# Mutating a minibinder against uridine phosphorylase

The target is a bacterial uridine phosphorylase.

Target sequence: MSVIKNKYPILERDTDKLAVIMANSAGEKNLPQKCVFAFLGETIENYASKIHAIKIDEYESIIRRYPVYKTIYKGEKVCFCESPVGAAASVQMLEFLISRGVNEIIACGSAGALLDFDENEVIIPVKALRDEGTSYHYLEPSREIGLNSKAIEAIKKASNKLGLKYVEGKTWSTDGFFRETREMVKYRIEEGCIVVEMECSALAACASFRNSVFGQILFTADTLANLDSYDRRAFGISAHEMVLKLAFEAVTM

Starting binder sequence: MLVARLRSDDGRVAELDHMEDLEIDGEERRHYRLSMPNGNRLNEIVSATVSRERVIRRARDYFERR

Predicted structure:
């Protein structure tokens, strides 16, 4: 029996790599191995149009289609795309990408700050707290997951080359966007989390399960450490451009 | 190379290291890393003209805000 049983279903899993439905049932292929996997909204489509990138594939969900573009960056083939938000949805798209040939992924997007950060301070997660359900299908129960060291080093080298200020730290990956209470935030800060987002631990667990290299670049778009206010800032758009450039540099490092 | 060991009033300790020298667009830069007691690491690339004393002061300010 390969099923690992538990009192609570979220803690049950099977280690078998084969499932009833596989992401590549038709044998579809041909994505570049290197992928920039973004949570940057319209930035990806706008960038693809600007550089005349070729749409080479499309992840199709019931709700919408997510185009996958190809370009040449510093002599290397790279694909790039926008991901749906959330652990479950983004992991489905990651499974799709991996099934079509991707094996090196640098994700990039925004995160809520739990500490004071400068507006241009980049966050490189080295650990992710598993406060989401998706990673438990891919990795045995644990409080956190460490991110891939090769990916971390690539992002650090790219950041150094670009002269960017960055912090290596722990992110809090949560499914409970509207359940971040004052006491919960205090608790997560006490255990070392510096930012919060919704995908990192799940994407890392999936990539590890599929023997793929995954790294994450984050930047802050709001300040949860100042819990009395929230304002989506215009420089978040500027930060999108910086983070995208960093992601392309890192994935080709 | 350890540049400074910073101590807070509550006994926490952070360590500031000079990691390497870099050249960016023809200008010499220095990579400093501040290792926080909770395991987080702040990394800054600063102009070679910024004094070590000023870097230490910036690192202390960062550490004390957290």
């Amino acid at each position: 029996m390969s099923v690992i049983k538990n009192k609570y279903p979220i803690l049950e899993r099977d280690t078998d790599k084969l499932a009833v439905i596989m992401a590549n049932s038709a044998g579809e292929k041909n994505l570049p191995q290197k992928c920039v996997f973004a949570f940057l909204g319209e930035t990806i489509e706008n960038y693809a149009s600007k550089i005349h990138a070729i749409k080479i594939d499309e992840y199709e969900s019931i709700i919408r289609r997510y185009p996958v573009y190809k370009t040449i960056y510093k002599g290397e083939k790279v694909c790039f795309c926008e991901s749906p938000v959330g652990a479950a949805a983004s992991v489905q798209m990651l499974e799709f990408l991996i099934s079509r040939g991707v094996n090196e992924i640098i994700a990039c997007g925004s995160a809520g700050a739990l500490l004071d950060f400068d507006e241009n301070e980049v966050i490189i997660p080295v650990k992710a707290l598993r406060d989401e359900g998706t990673s438990y299908h891919y990795l045995e129960p644990s409080r956190e997951i460490g991110l891939n060291s090769k990916a971390i080093e690539a992002i650090k080298k790219a950041s150094n080359k670009l002269g960017l200020k960055y912090v290596e730290g722990k992110t809090w990956s949560t499914d409970g966007f509207f359940r971040e209470t004052r006491e919960m935030v205090k608790y997560r800060i006490e255990e070392g989390c510096i930012v919060v987002e919704m995908e990192c631990s799940a994407l890392a667990a999936c990539a590890s399960f599929r023997n793929s290299v995954f790294g994450q670049i984050l930047f802050t778009a709001d300040t949860l450490a100042n819990l009395d206010s929230y304002d989506r800032r215009a420089f978040g758009i500027s930060a999108h451009e910086m983070v995208l450039k960093l992601a392309f540099e890192a994935v080709t490092m | 190379m350890l540049v400074a060991r910073l101590r807070s009033d509550d006994g926490r300790v952070a360590e500031l290291d000079h990691m390497e020298d870099l050249e960016i667009d023809g200008e010499e830069r220095r990579h400093y890393r501040l290792s926080m007691p909770n395991g987080n690491r702040l990394n800054e690339i600063v102009s070679a003209t910024v004094s070590r004393e000023r870097v230490i002061r910036r690192a202390r300010d960062y550490f004390e805000r957290r």

Every structure and outcome here is computed rather than measured, with each effect judged by comparing predicted complexes.

Step 1. Our model estimates that Asn43Val + Glu44Asn greatly diminishes binding. Both residues sit on the binder's fifth strand, which pairs with a strand of the target. In the starting design, Asn43 shares a backbone hydrogen bond with target Tyr166, rests against it and hydrogen-bonds to target Glu168, while Glu44 lies along target Lys165 and forms a salt bridge with it. The variant cannot be placed reliably on the target, so its contacts are unknown. Losing the polar side-chain interactions may matter, but neither mutation can be blamed alone. The starting design is kept.

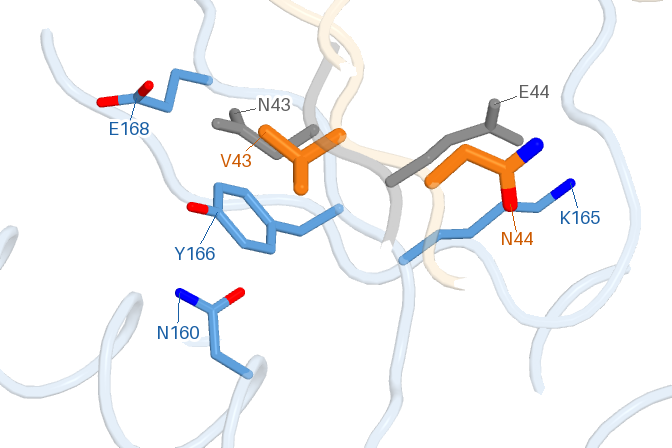
Asn43Val + Glu44Asn, with old side chains in gray, new ones in orange, and target Asn160, Lys165, Tyr166 and Glu168 in blue. Each close-up shows one of several predicted models, with close polar atoms joined by dashes; the text counts only contacts that most of the models share.

Step 2. The binder with Ile45Leu is expected to bind less avidly than the starting design. Farther along the same strand, Ile45 touches both Asn160 and Gly163 of the target, whereas leucine keeps only Asn160. A new contact between binder Tyr62 and target Glu121 does not compensate. Isoleucine and leucine are equal in size but branch at different carbons, so this spot is probably sensitive to shape. Ile45 stays.

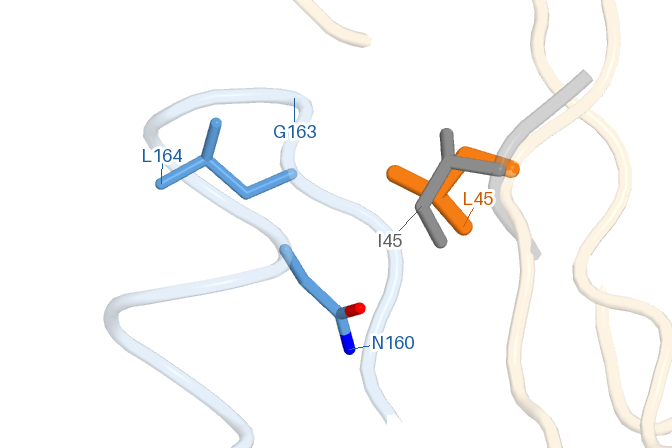
Ile45Leu beside target Asn160, Gly163 and Leu164.

Step 3. The Asn43His mutation is predicted to boost affinity for the target. Histidine preserves the asparagine's backbone pairing and side-chain contacts, adds a hydrogen bond to target Tyr166 and now also leans on target Glu168. Its ring can donate and accept hydrogen bonds, as an amide can, while offering a broader flat surface, which may suit these aromatic and acidic neighbours. This variant becomes the best design so far.

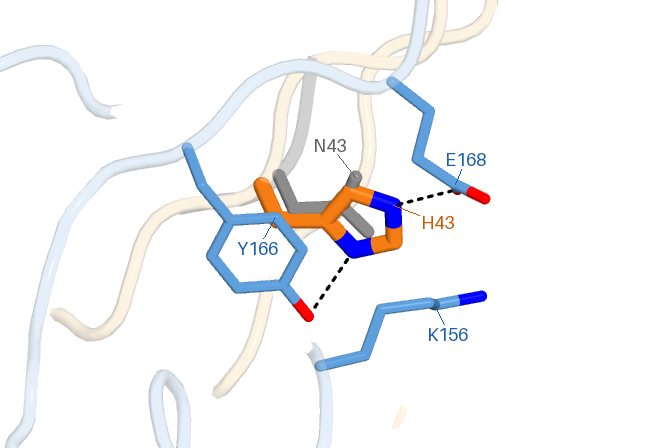
Asn43His with target Lys156, Tyr166 and Glu168.

Step 4. Following Ile24Val, the complex shows essentially unchanged predicted binding. Ile24, on the binder's third strand, only grazes target Asn160, Lys161 and Gly163, and the shorter valine settles against Gly163. Glycine has no side chain and lets a neighbour approach the backbone closely, but this contact brings no clear benefit here. The mutation is not adopted at this step.

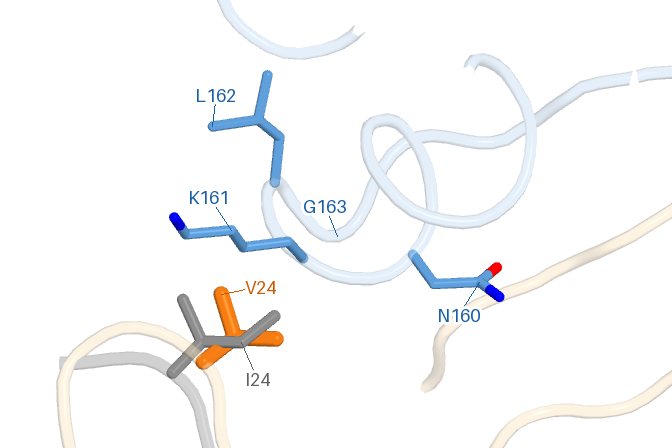
Ile24Val near target Asn160, Lys161, Leu162 and Gly163.

Step 5. Computed binding by the Arg65Ser variant resembles that of the best design so far. Arg65, at the end of the binder's helix, forms a salt bridge with target Asp118, while serine makes no lasting contact. Surface salt bridges often contribute little, because both charges are already well accommodated by water, and that may be the case here. Arg65 is retained.

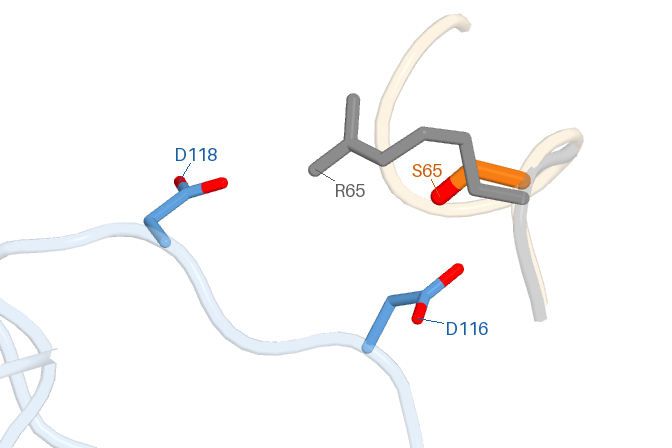
Arg65Ser with target Asp116 and Asp118.

Step 6. Our model estimates that Ile24Val + Asn40Ser boosts binding greatly. Asn40, on the pairing strand, brushes many target residues (Leu115, Val167 through Lys170, Gly192 and Ile194) without settling on any. The smaller serine sits against Ile194, and Val24 again meets target Gly163. Binder Leu42 also gains contact with target Val167. Meanwhile, binder Glu44 loses its salt bridge to target Lys165, and binder Tyr62 lets go of target Asp118 and Glu121. Since Ile24Val alone makes little difference, the gain points to Asn40Ser, by itself or in cooperation with the valine. Perhaps a smaller residue lets the strand seat better in a crowded spot. Both mutations are carried forward.

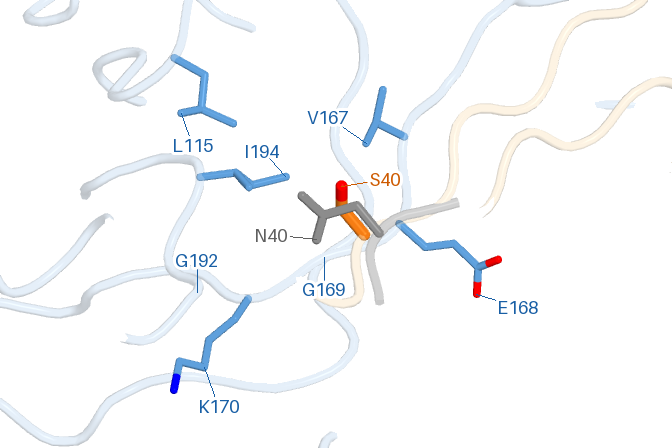
Asn40Ser among target Leu115, Val167 through Lys170, Gly192 and Ile194.

Step 7. The binder with Ile45Gly is expected to bind far less avidly than the best design so far. The mutation removes the side chain that covers target Asn160 and Gly163, and no dependable bound arrangement emerges. Glycine also makes a backbone more flexible, so it may loosen the pairing strand as well as leave a gap. Together with the leucine result, this suggests that both the bulk and the branching of Ile45 matter, and it remains in place.

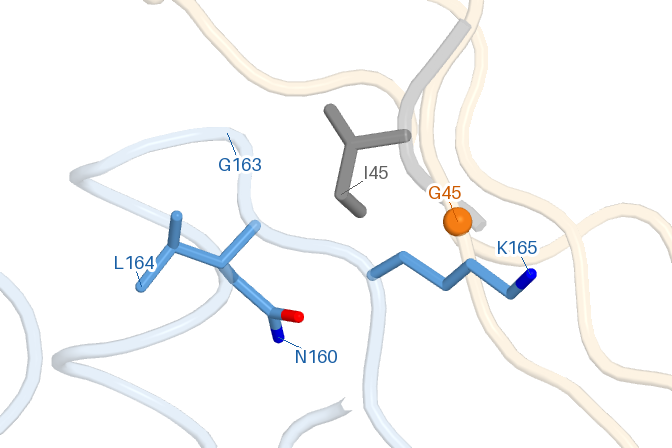
Ile45Gly, overlaid on the earlier design's pose, with target Asn160, Gly163, Leu164 and Lys165.

Step 8. The Ser35Asp + Arg52Glu + Arg66Met combination is predicted to boost affinity. Binder positions 35, on the fourth strand, and 52, in the helix, have no persistent contact with the target before or after. At the binder's tail, Arg66 hydrogen-bonds to the backbone of target Asp116, whereas methionine lies across Leu115, Asp116 and Phe117. Binder Arg65 trades a salt bridge with Asp116 for close contact and a hydrogen bond to its backbone, and binder Ile45 slips off target Asn160. A flexible nonpolar side chain suits leucine and phenylalanine, making Met66 a plausible contributor, but the binder also becomes considerably more negative, and the effects cannot be separated. All three mutations are kept.

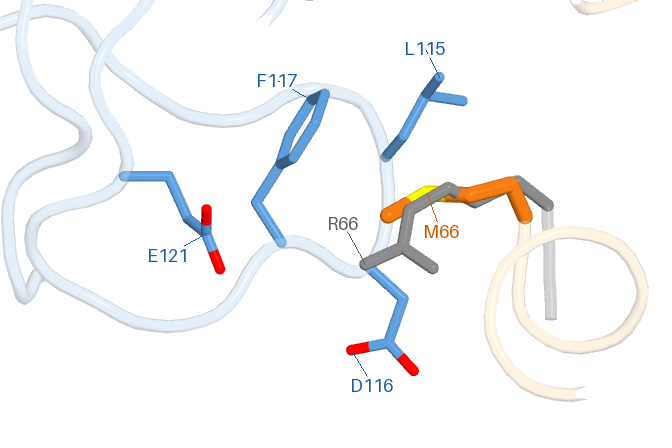
Arg66Met with target Leu115, Asp116, Phe117 and Glu121.

Step 9. Following His43Asn, the complex shows about the same modelled binding. The restored asparagine keeps the backbone pairing and packing with target Tyr166 and the hydrogen bond to target Glu168, but lacks histidine's extra contacts. Binder Glu44 and Ile45 regain contact with target Lys165 and Asn160, respectively, which may offset the loss. The advantage of histidine in step 3 therefore seems to depend on the surrounding sequence. His43 stays.

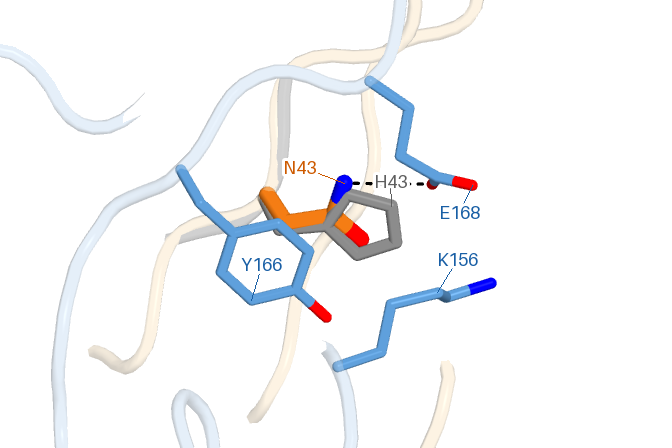
His43Asn beside target Lys156, Tyr166 and Glu168.

Step 10. Predicted binding by the Leu22Tyr + His31Phe variant trails far behind that of the best design so far. Leu22, on the binder's third strand, rests on target Asn160, which tyrosine hardly touches. On the fourth strand, His31 only skims target Asn160 and Tyr166, while phenylalanine presses on Asn160. Binder Glu44 and Ile45 gain contacts, but binder Val24 and Arg41 lose their packing against target Gly163 and Glu168, respectively. Two larger aromatic residues may crowd this region and shift the sheet, although either could be chiefly responsible. Neither is kept.

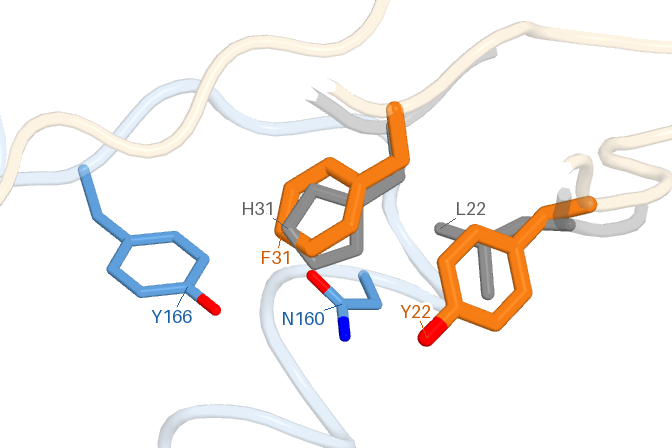
Leu22Tyr + His31Phe with target Asn160 and Tyr166.

Step 11. Our model estimates that His43Arg + Arg65Ser sharply diminishes binding. Beforehand, His43 engages target Tyr166 and Glu168, and Arg65 holds target Asp116 and Asp118. Afterwards, the binder's position is too uncertain to read contacts from. An arginine at 43 could be repelled by nearby target Lys156. However, Arg65 has acquired new contacts since step 5, so its removal cannot be assumed harmless now. The pair is discarded.

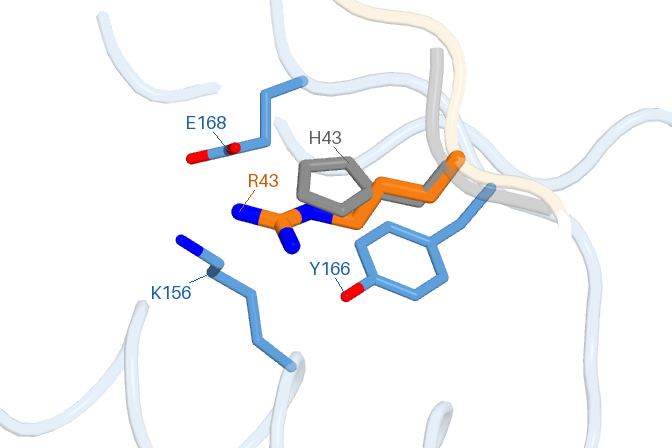
His43Arg, overlaid on the earlier design's pose, with target Lys156, Tyr166 and Glu168.

Step 12. The binder with His43Val + Met66Arg is expected to bind much less avidly than the best design so far. Valine maintains the backbone pairing and packing with target Tyr166, but offers no side-chain hydrogen bonds and loses target Glu168. Arg66 gives up target Phe117 while gaining a hydrogen bond to the Asp116 backbone and a salt bridge with Glu121. Among other shifts, binder Tyr62 also engages Glu121, and binder Ser40 leaves target Ile194. The added polar contacts apparently fail to replace what is lost, though the cost cannot be assigned to one mutation. His43 and Met66 remain.

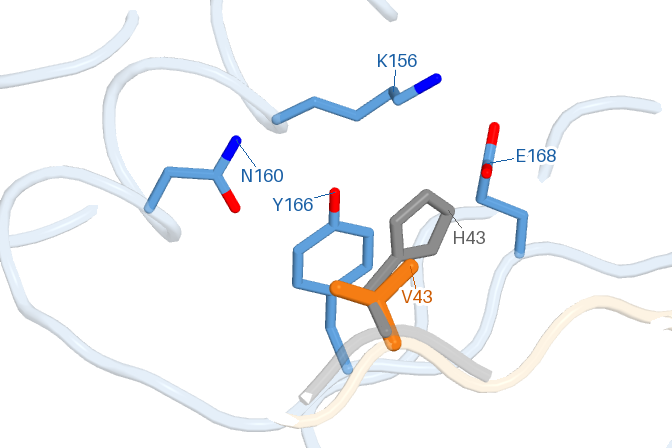
His43Val with target Lys156, Asn160, Tyr166 and Glu168.

Step 13. The His31Thr mutation is predicted to compromise affinity. Histidine's light touch on target Asn160 and Tyr166 disappears with threonine, while binder Tyr62 picks up contacts with target Glu121. These changes do not readily explain the decline, though His31 may help support neighbouring interface residues. It is retained.

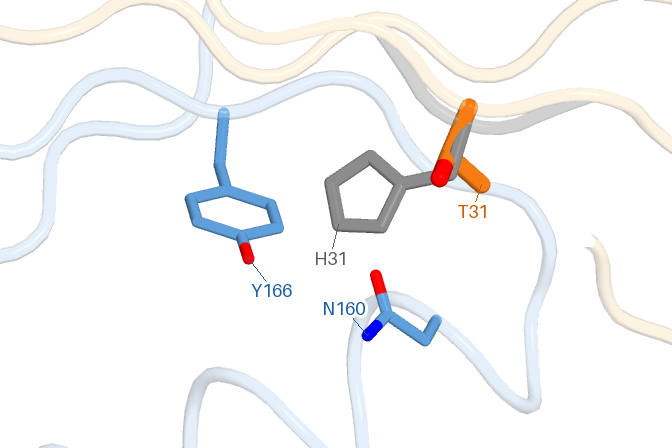
His31Thr near target Asn160 and Tyr166.

Step 14. Following His31Leu + His43Ile, the complex shows roughly unchanged computed binding. Leu31 makes firmer contact with target Asn160 than histidine does. Ile43, like valine, keeps the backbone pairing and packing with target Tyr166 but loses the side-chain hydrogen bonds. Elsewhere, binder Ile45 regains Asn160, binder Tyr62 reaches target Phe117 and Glu121, and binder Arg41 stops leaning on target Glu168. Gains and losses may cancel, and a polar side chain at 43 is evidently dispensable in this setting. The best design so far stands.

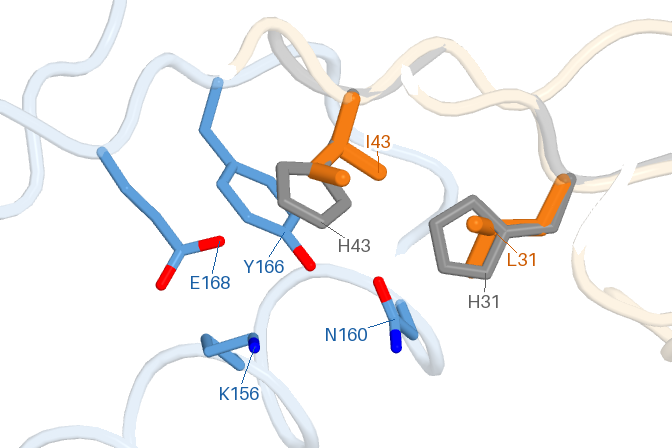
His31Leu + His43Ile with target Lys156, Asn160, Tyr166 and Glu168.

Step 15. Modelled binding by the Ser40Thr + His43Tyr variant trails that of the best design so far. Threonine touches target Ile194 as serine does. Tyrosine stays against target Tyr166 and Glu168 and reaches Lys156 with a new hydrogen bond, but lacks histidine's side-chain bond to Tyr166. Binder Arg41 swaps packing for a salt bridge with Glu168, binder Ile45 and Tyr62 gain contacts, and binder Leu42 loses target Val167. Extra bulk at either position may disturb the seating of the strand despite the new interactions. Neither mutation is adopted.

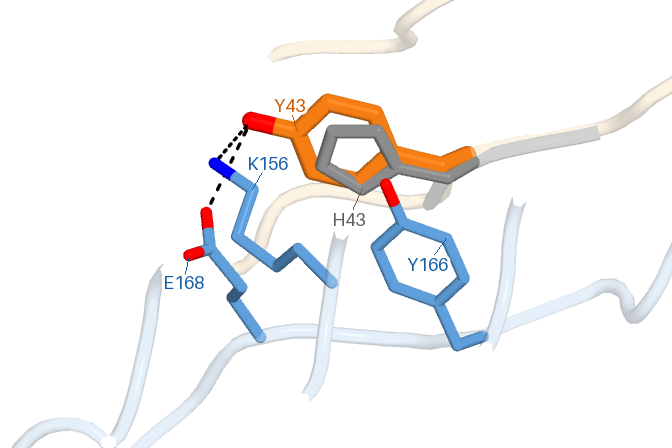
His43Tyr with target Lys156, Tyr166 and Glu168.

The best design overall comes from step 8 and is predicted to bind far better than the start, with a confidently modelled interface. It carries Ile24Val + Ser35Asp + Asn40Ser + Asn43His + Arg52Glu + Arg66Met.

Final binder sequence: MLVARLRSDDGRVAELDHMEDLEVDGEERRHYRLDMPNGSRLHEIVSATVSEERVIRRARDYFERM

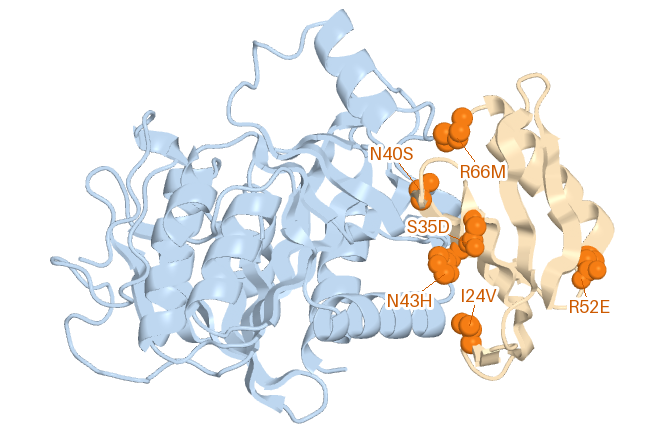
The final complex, with the target in pale blue, the binder in pale orange and the side chains that differ from the start as orange spheres.

For this target, the predictions favor a binder strand that pairs through its backbone at positions 41 and 43 with target Glu168 and Tyr166. Along that strand they favor a small serine at 40 against target Ile194, leucine at 42 over target Lys165 and Val167, and isoleucine at 45 against target Gly163. Histidine suits position 43, although asparagine does about as well in the final design, as does isoleucine when paired with Leu31. On one flank, binder Leu22 and Val24 cover target Asn160 and Gly163 with aliphatic side chains. On the other, binder Arg65 and a nonpolar Met66 meet the target loop from Leu115 to Asp118.

The predictions argue against leucine or glycine at binder position 45 and threonine at 31. They also disfavor Tyr22 with Phe31, Thr40 with Tyr43, and the combinations containing valine or arginine at 43, though none of those mutations is tested alone. Overall, they appear to reward a well-seated strand with closely fitting side chains more than additional salt bridges.